Engineer: The target is Cro repressor, with this sequence: MNLIKEAVLLAGGTSKAAKACGVSPRAVNKWVRNGRLPRTEHSGETNHAQRLSEASGGSFSAAELLRLLKASVHGEEVTRLGTDGSALNVPVQASSVEVAP

The starting antibody Fv is: VH: QVQLVQSGAEVKKPGASVKVSCKAFGYNFLLYFIHWVRQAPGQGLEWVGWIVPGIPMKKYAQKFQGRVTMTRDTSISTAYMELSRLRSDDTAVYYCARAYVFRNTGRLDVWGQGTMVTVSS VL: DIQMTQSPSSVSASVGDRVTIACRASQDIDDDLNWYQQRPGKAPQLLIYAADRLHSGVPSRFSGSGSGTDFTLTINSLQPEDFATYYCQQTDVTPLTFGGGTKLEIK

Co-folded model of the target and the binder:
């Protein structure tokens, strides 16, 4: 279980998510396995998060999902520190979330 | 220092509603699922649902669909679970627990102390 | 829904013993299996995640094994504080489901 798998299920499952995003079901399964969207989503070349949100009937915000997924790249180190109890309020940079990988 | 602190015990009549709170301390509230798990007296653990506070995104077990609402207030790092149309078999300790949103997202590594909800005539 | 079957439902053992607890999933869940310890009157605590990974701060006498449908929790050299109920939990798909529990008692 991971955040991408849950977003795909909310969009109606692998087949519906693939159709909504204009990709193969194999590509969606890869996203689920890796727990992330492709680099083209983070560069803004694709809009998969938006398509998933639309397929889900708007049950989650595409912008907030993408922001959280970008925090995963930076926040992996922050979260390990946080789960160790060492750091409070380590910011997730909004510009990094929205723009960077 | 990482902890989840829940609201106190509740006694309710059948047909009423209950709202349990879960306040997070010592970590980034937005990066973790809050799962709700209940345990009837002398019984095992039953998953109620989850919320991702930062989005938000949420999911409920089918058994509770239509009776449970999960919300949060990010300004006070607090999650809520409201269960309506209570029945005697909703009597349980209700736990909140966190899981990291990006991997091992069912790994419940920190639990609240539990909130006893008693439903009786 | 994935059903998790735990056995035995209870076990009596002495301090210093090795105890094994089995958990079986109704379908393949890969390694998406966690173990929890619950002491009387307390919330559950995570012991093992991803079938065989020890959670931070958990003593090395605890170990997990298995993949697919069959999983085992092993407690080597039982200590007095290990009296508790143990639950397995699958995290492959929602609803998340738990085994029925194994109550560990001292002889």
């Amino acid at each position: 279980m991971n955040l991408i798998k849950e977003a795909v299920l909310l969009a109606g499952g692998t087949s519906k998510a693939a159709k909504a995003c204009g990709v193969s079901p194999r590509a969606v399964n890869k996203w689920v396995r890796n727990g992330r969207l492709p680099r083209t989503e983070h560069s803004g070349e694709t809009n998969h998060a938006q398509r998933l949100s639309e397929a889900s009937g708007g049950s989650f915000s595409a912008a907030e999902l993408l922001r959280l997924l970008k925090a995963s790249v930076h926040g992996e180190e922050v979260t390990r520190l946080g789960t160790d109890g060492s750091a409070l309020n380590v910011p997730v940079q909004a510009s990094s979330v929205e723009v960077a990988p | 220092q990482v902890q989840l602190v829940q609201s106190g015990a509740e006694v309710k009549k059948p047909g009423a509603s209950v709202k349990v709170s879960c306040k997070a301390f010592g970590y980034n509230f937005l990066l973790y699922f809050i799962h709700w798990v209940r345990q009837a007296p002398g019984q095992g653990l039953e998953w109620v649902g989850w919320i991702v506070p930062g989005i938000p995104m949420k999911k409920y077990a089918q058994k509770f669909q239509g009776r449970v609402t999960m919300t949060r207030d990010t300004s006070i790092s607090t999650a809520y679970m409201e269960l309506s149309r209570l029945r005697s078999d909703d009597t349980a300790v209700y736990y909140c627990a966190r899981a990291y949103v990006f991997r091992n997202t069912g790994r419940l590594d920190v639990w609240g102390q539990g909130t006893m909800v008693t439903v009786s005539s | 829904d994935i059903q998790m079957t735990q056995s035995p439902s209870s076990v009596s053992a002495s301090v210093g013993d090795r105890v094994t607890i089995a958990c079986r999933a109704s379908q393949d869940i890969d390694d998406d299996l966690n173990w929890y310890q619950q002491r009387p009157g307390k919330a559950p605590q995570l012991l093992i995640y991803a079938a065989d990974r020890l959670h931070s701060g958990v003593p090395s006498r605890f170990s997990g094994s298995g993949s697919g449908t069959d999983f085992t929790l092993t407690i080597n050299s039982l200590q007095p504080e290990d009296f508790a109920t143990y639950y397995c939990q699958q995290t492959d798909v929602t609803p998340l489901t738990f085994g029925g529990g194994t109550k560990l008692e001292i002889k």

Where does it sit on the target?

Analyst: All structures and binding effects here are computed predictions, and none is a measurement. HC and LC mark the antibody's heavy and light chains, each numbered sequentially.

The site joins the target's N-terminus to a later helix. HC Ile55, Met57 and Phe102 cover a largely hydrophobic patch that includes target Leu3, Phe60, Leu65, Leu68 and Leu69. HC Lys59 forms a salt bridge with target Glu6, as LC Asp92 does with target Lys5, and HC Thr105 hydrogen-bonds to the backbone of target Met1 and Asn2.

Engineer: What does HC Tyr100 to Trp do in CDR-H3?

Analyst: Predicted affinity is about the same, so the starting design stays. Tyrosine only grazes target Gly75 and Glu76, and tryptophan, in a shifted complex, only grazes Gly75 and Thr79. The larger ring seems to find little to bury itself against.

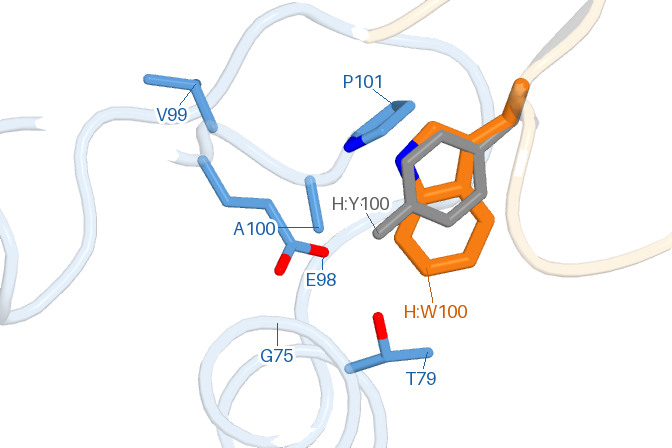
HC Tyr100 to Trp, with the old side chain gray, the new one orange, and target residues including Gly75 and Thr79 blue. Dashes in these pictures mark polar contacts in a single prediction; only those that persist from model to model count as bonds in the text.

Engineer: And HC Arg107 to Glu, in the same loop?

Analyst: Predicted affinity increases, making this the best design so far. Neither side chain has a steady contact with the target, but the antibody repositions. HC Phe33 now meets target Asn2 and Glu6, and HC His35 meets target Met1, while HC Thr105 loses its packing and its hydrogen bond to Met1. The charge reversal may act indirectly, through loop shape or overall electrostatics.

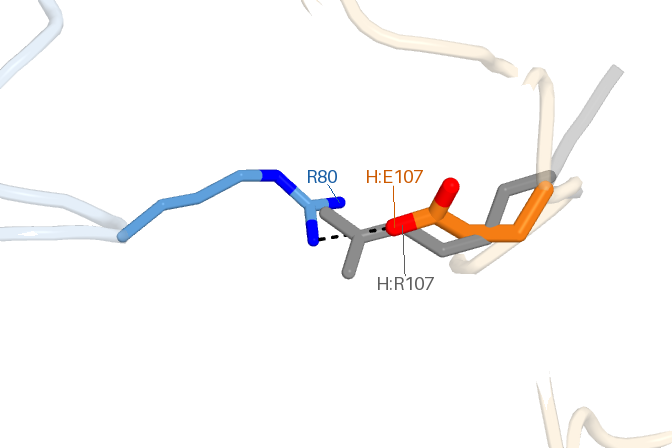
HC Arg107 to Glu, shown with target Arg80.

Engineer: What about HC Arg103 to Lys, also in CDR-H3?

Analyst: By the model, binding is about as likely as before, and arginine stays. Both positive side chains brush target Met1 and Asn2, with lysine also skimming Ala87. HC Phe102 slips off target Leu68 at no evident net cost.

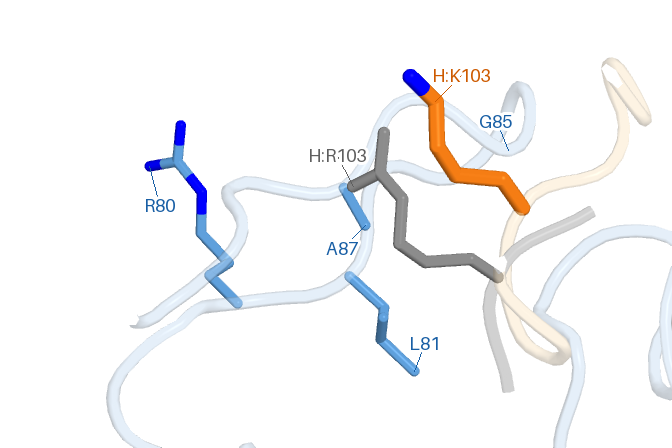
HC Arg103 to Lys, with target Arg80, Leu81, Gly85 and Ala87.

Engineer: How does HC Ile55 to His fare in CDR-H2?

Analyst: Predicted affinity decreases sharply, and the mutant is dropped. Isoleucine nestles among target Leu3, Phe60, Glu64, Leu65 and Leu68. A polar ring plausibly suits this greasy patch poorly, but the mutant cannot be placed reliably on the target, so its contacts are unknown.

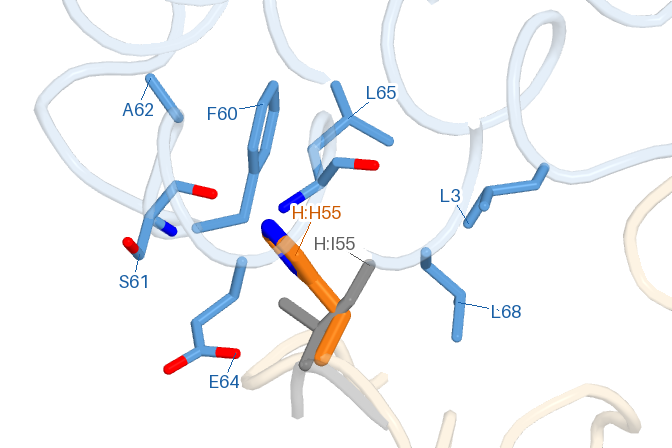
HC Ile55 to His, overlaid on the earlier complex with target residues including Leu3, Phe60, Leu65 and Leu68.

Engineer: What happens with HC Phe102 to Leu in CDR-H3, together with LC Arg53 to Val in CDR-L2?

Analyst: This mutant is less likely to bind, by the model, and neither substitution is kept. Phenylalanine lies against target Leu68, Leu69 and Ser72, whereas leucine meets Ser72 and Val73. LC position 53 has no steady contact either way. Leaving the target's leucines is the likelier cause, though the two effects are not separated.

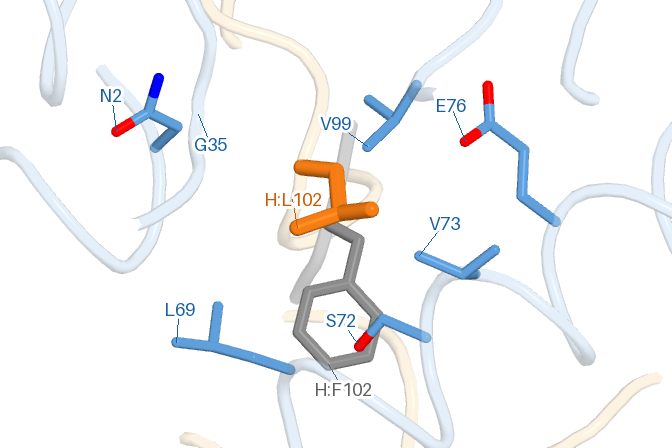
HC Phe102 to Leu, with target residues including Leu69, Ser72 and Val73.

Engineer: And HC Gly54 to Asn, in CDR-H2?

Analyst: Predicted affinity decreases, so glycine stays. Both residues make only glancing contact with target Glu64 and Leu68, but the complex shifts and neighbouring HC Ile55 loses target Leu3. Glycine may allow a loop shape that seats that neighbour well.

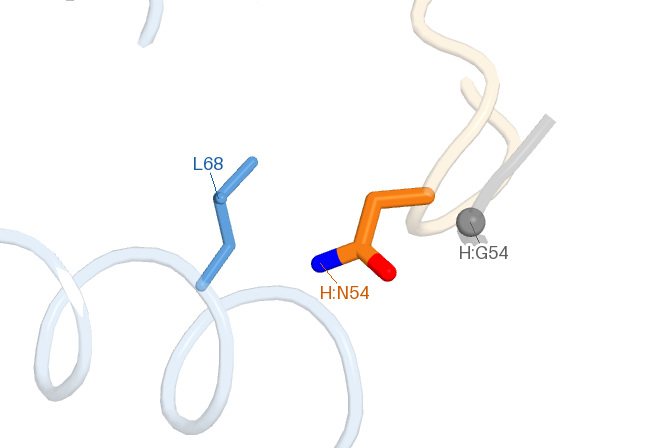
HC Gly54 to Asn, beside target Leu68.

Engineer: What does LC Arg53 to Thr do alone?

Analyst: It leaves predicted affinity essentially unchanged and is not carried forward. Neither residue engages the target steadily. This tolerance points toward HC Phe102 to Leu as the cause of the earlier pair's decline, although threonine is not a direct test of valine.

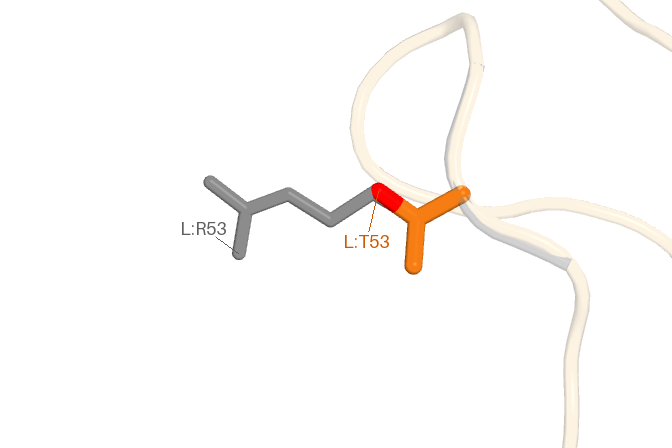
LC Arg53 to Thr, with no target residue close enough to draw.

Engineer: How about HC Glu107 to Asp?

Analyst: The model finds little difference in affinity, and glutamate stays. Neither acid has a stable partner on the target. Side-chain length appears unimportant between the two, which fits a benefit from either adding negative charge or removing the original arginine.

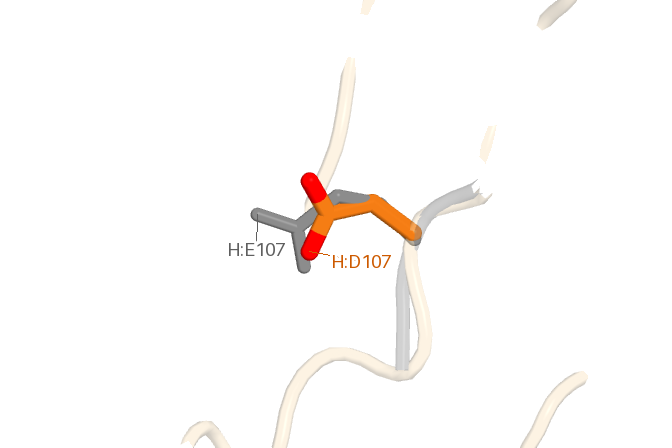
HC Glu107 to Asp, with no target residue within drawing range.

Engineer: And LC Asp52 to Tyr, in CDR-L2?

Analyst: Predicted affinity holds about level, so aspartate is retained. Neither the small acid nor the large aromatic makes lasting contact. As with LC position 53, this part of the loop seems to lie outside the working interface.

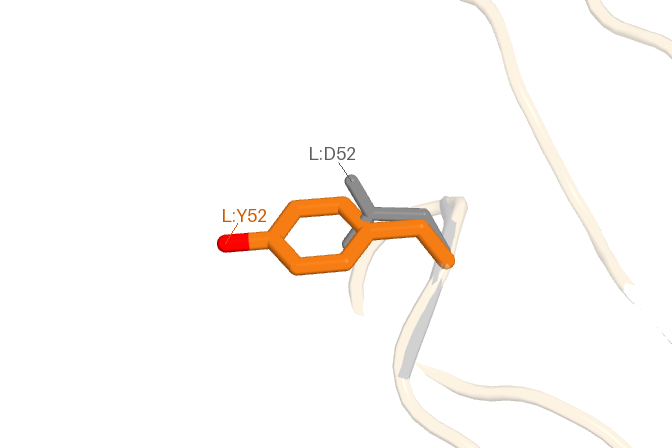
LC Asp52 to Tyr, with no target residue near enough to show.

Engineer: What about HC Phe33 to Ile in CDR-H1, combined with HC Gly106 to Tyr in CDR-H3?

Analyst: Together they decrease predicted affinity, and both are discarded. Phenylalanine spans target Met1, Asn2 and Glu6, while isoleucine reaches only Met1. Tyrosine rests against Met1, which glycine merely grazed, and HC Arg103 gains a backbone hydrogen bond there. However, HC His35, Val52 and Ile55 lose their packing with target Met1, Leu3 and Glu64, respectively. The losses apparently outweigh the gains, but neither substitution can be blamed alone.

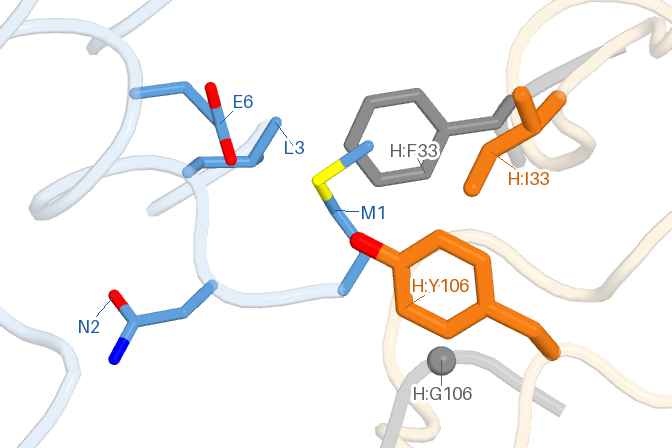
HC Phe33 to Ile and HC Gly106 to Tyr, with target Met1, Asn2, Leu3 and Glu6.

Engineer: What follows from HC Val101 to Trp in CDR-H3?

Analyst: A large decrease in predicted affinity, so valine stays. Tryptophan preserves valine's packing and backbone hydrogen bond with target Leu3, and extends to Leu68, Leu69 and Ser72. Meanwhile HC Phe102 loses target Leu68 and Leu69. The bulky ring seems to displace its neighbour, so extra contacts at one position need not improve the whole interface.

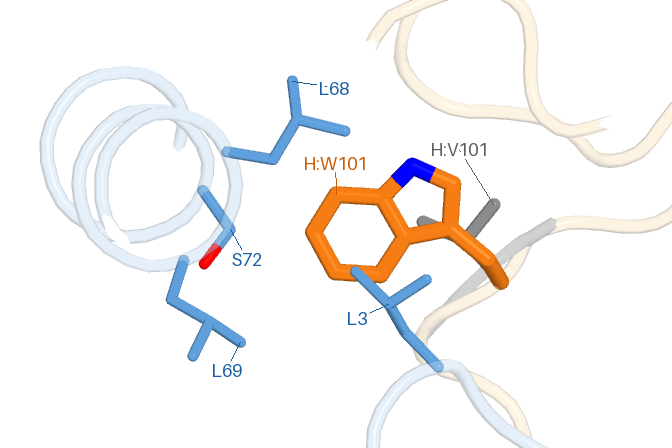
HC Val101 to Trp, with target Leu3, Leu68, Leu69 and Ser72.

Engineer: And HC Phe33 to Thr by itself?

Analyst: The mutant is far less likely to bind, by the model, and is set aside. Threonine keeps target Met1 but gives up Asn2 and Glu6. HC His35 also loses target Met1, HC Met57 loses target Leu3, and HC Val101 loses its backbone bond to Leu3. A new hydrogen bond from HC Ser77 to the backbone of target Ser86 does not compensate. Both replacements at HC position 33 suggest that the broad ring helps seat the target's N-terminus.

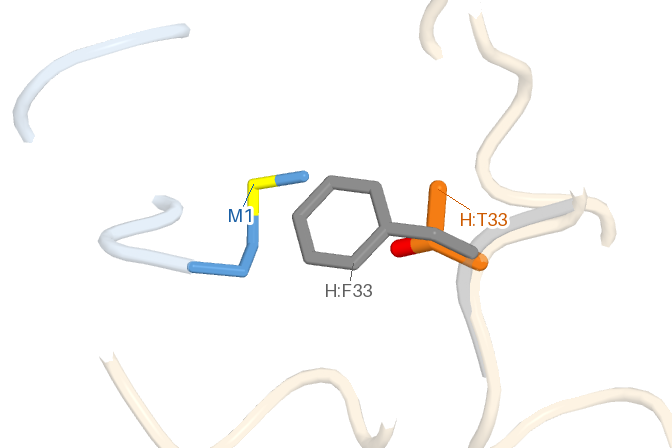
HC Phe33 to Thr, beside target Met1.

Engineer: How does HC Ile55 to Met compare?

Analyst: Predicted affinity increases, and this becomes the best design so far. Methionine touches the same target residues as isoleucine: Leu3, Phe60, Glu64, Leu65 and Leu68. Elsewhere, HC Phe33 loses target Glu6, HC Met57 loses target Ala7, and LC Leu96 loses target Met1. The contacts do not explain the gain, though a flexible hydrophobic chain may fit the patch more comfortably.

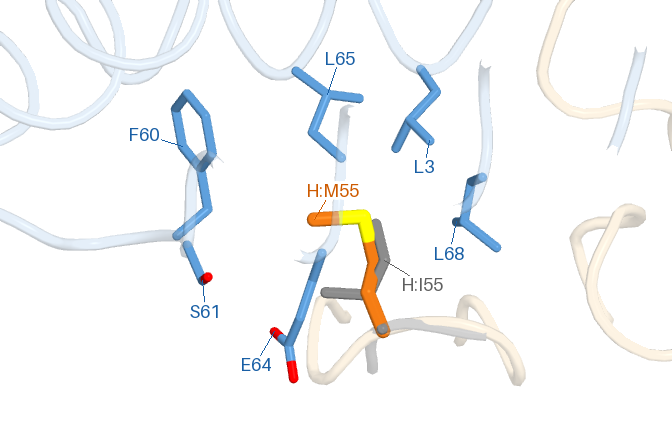
HC Ile55 to Met, with target Leu3, Phe60, Ser61, Glu64, Leu65 and Leu68.

Engineer: What about HC Trp50 to Asn in CDR-H2, with LC Thr91 to Asn in CDR-L3?

Analyst: Predicted affinity decreases, and the pair is not adopted. Tryptophan presses against target Met1 and Glu6, while its replacement scarcely reaches Glu6. LC Asn91 gains packing and a backbone hydrogen bond with target Met1, which threonine only brushed. HC Met57 picks up target Glu6, but HC Phe33 loses Met1. Removing the large ring may cost more than the new contacts return.

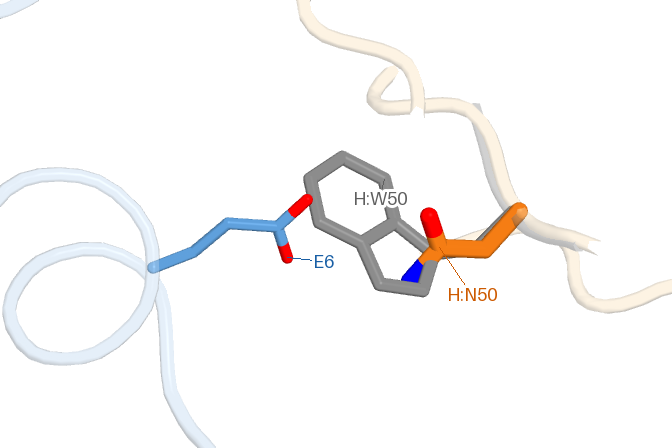
HC Trp50 to Asn, beside target Glu6.

Engineer: And if LC Thr91 to Asn comes with HC Val101 to Leu?

Analyst: That combination is more likely to bind, by the model, and both substitutions enter the best design so far. Leucine retains valine's packing and backbone bond with target Leu3, and LC Asn91 again bonds backbone to backbone with target Met1. Leucine may fill the space without the crowding suggested for tryptophan. Neither substitution is tested alone, so the credit stays with the pair.

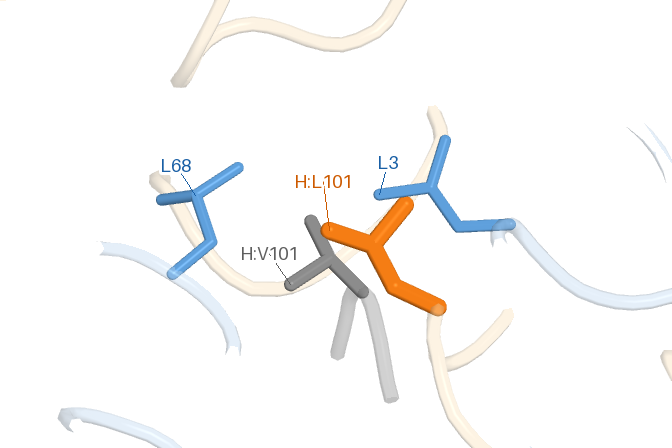
HC Val101 to Leu, with target Leu3 and Leu68.

Engineer: What does the reversion, HC Met55 to Ile, do in this background?

Analyst: It decreases predicted affinity, so methionine stays. Isoleucine holds target Phe60, Glu64, Leu65 and Leu68 but misses Leu3. That loss may contribute, yet methionine is also favored in the earlier comparison, where both reach Leu3, so overall fit is the more consistent inference.

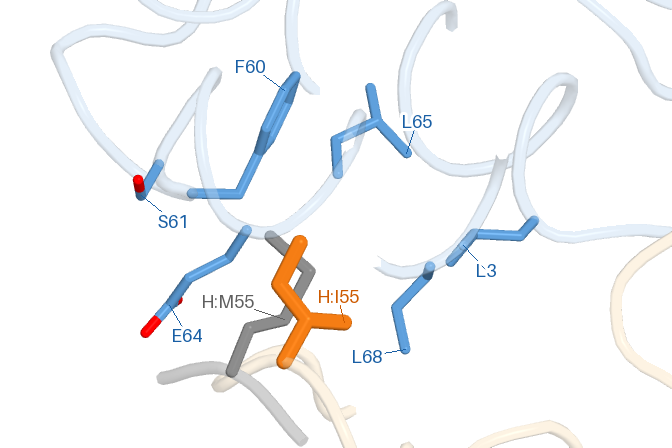
HC Met55 to Ile, with target Leu3, Phe60, Ser61, Glu64, Leu65 and Leu68.

Engineer: And HC Arg103 to Gly?

Analyst: Predicted affinity increases, and glycine joins the best design so far. Arginine only skims target Met1 and Asn2, whereas the glycine backbone hydrogen-bonds to Asn2. HC Phe102 adds target Ile4 and Leu65, and HC Asn104 meets target Asn34 while giving up a backbone bond to Met1. HC Met55 loses target Leu3, and HC Met57 loses target Leu10. Since lysine changes little here, shedding a long, charged side chain may be what lets the loop settle.

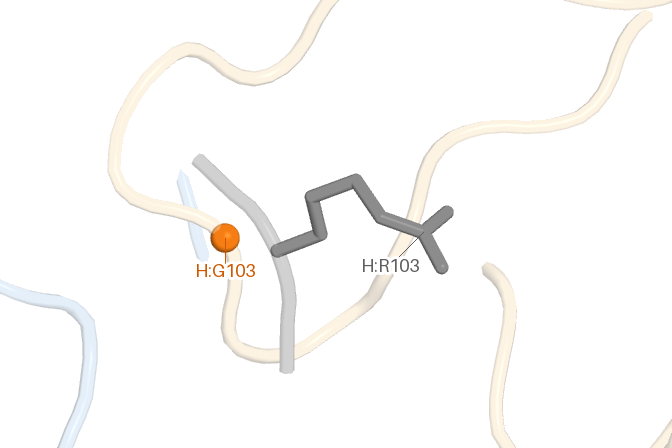
HC Arg103 to Gly, with no target residue close enough to draw.

Engineer: What does HC Phe102 to Gln do?

Analyst: Predicted affinity decreases steeply, and phenylalanine is kept. Its ring contacts target Leu3, Ile4, Leu65, Leu68, Leu69 and Ser72. Glutamine keeps only Leu69 and Ser72, adding a hydrogen bond to the Leu69 backbone. HC Leu31 loses target Leu68 and HC Asn104 loses target Asn34, and gains elsewhere, such as HC Met55 recovering target Leu3, do not make up the difference. A polar amide appears to be a poor substitute for a ring amid hydrophobic residues.

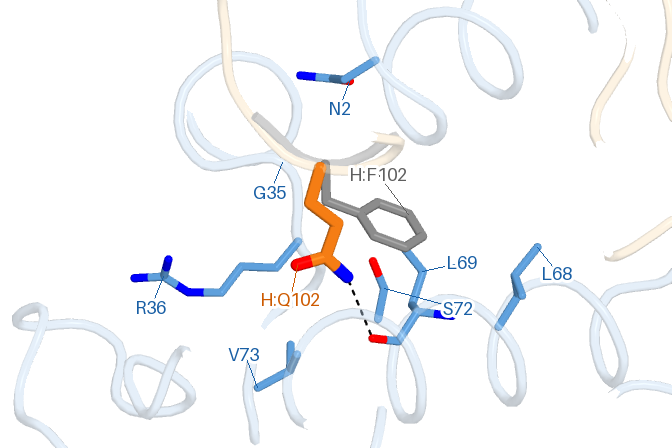
HC Phe102 to Gln, with target residues including Leu68, Leu69, Ser72 and Val73.

Engineer: Which design is best overall?

Analyst: The one carrying HC Ile55 to Met, HC Val101 to Leu, HC Arg103 to Gly, HC Arg107 to Glu and LC Thr91 to Asn. By the model, it is far more likely to bind than the starting design, and its interface is predicted with confidence. Its sequence is: VH: QVQLVQSGAEVKKPGASVKVSCKAFGYNFLLYFIHWVRQAPGQGLEWVGWIVPGMPMKKYAQKFQGRVTMTRDTSISTAYMELSRLRSDDTAVYYCARAYLFGNTGELDVWGQGTMVTVSS VL: DIQMTQSPSSVSASVGDRVTIACRASQDIDDDLNWYQQRPGKAPQLLIYAADRLHSGVPSRFSGSGSGTDFTLTINSLQPEDFATYYCQQNDVTPLTFGGGTKLEIK

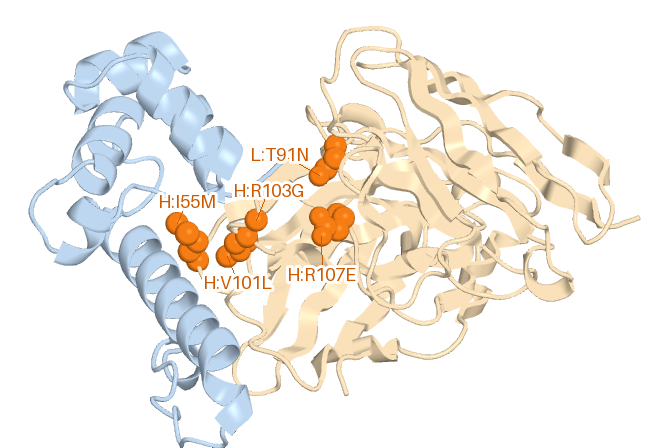
The whole final complex, with the target pale blue, the antibody pale orange and the side chains that differ from the start as orange spheres.

Engineer: What does this target want from a binder?

Analyst: The predictions favor hydrophobic coverage of target Leu3, Phe60 and the helix face bearing Leu65, Leu68 and Leu69. That means an aromatic ring at HC 102, methionine over isoleucine at HC 55, and a moderately sized aliphatic side chain at HC 101.

At the target's N-terminus, they favor keeping the rings of HC Phe33 and probably HC Trp50, with backbone hydrogen bonds from LC Asn91, HC Gly103 and HC Leu101 to target Met1, Asn2 and Leu3, respectively. The salt bridges from HC Lys59 to target Glu6 and from LC Asp92 to target Lys5 persist, though no mutant tests them. Glycine is preferred at HC 54 and 103, and an acid over arginine at HC 107, while LC 52 and 53 appear to offer little.

They argue against polar side chains at HC 55 or 102, smaller replacements for the ring at HC 33, and bulk at HC 101 that competes with HC Phe102 for the same surface.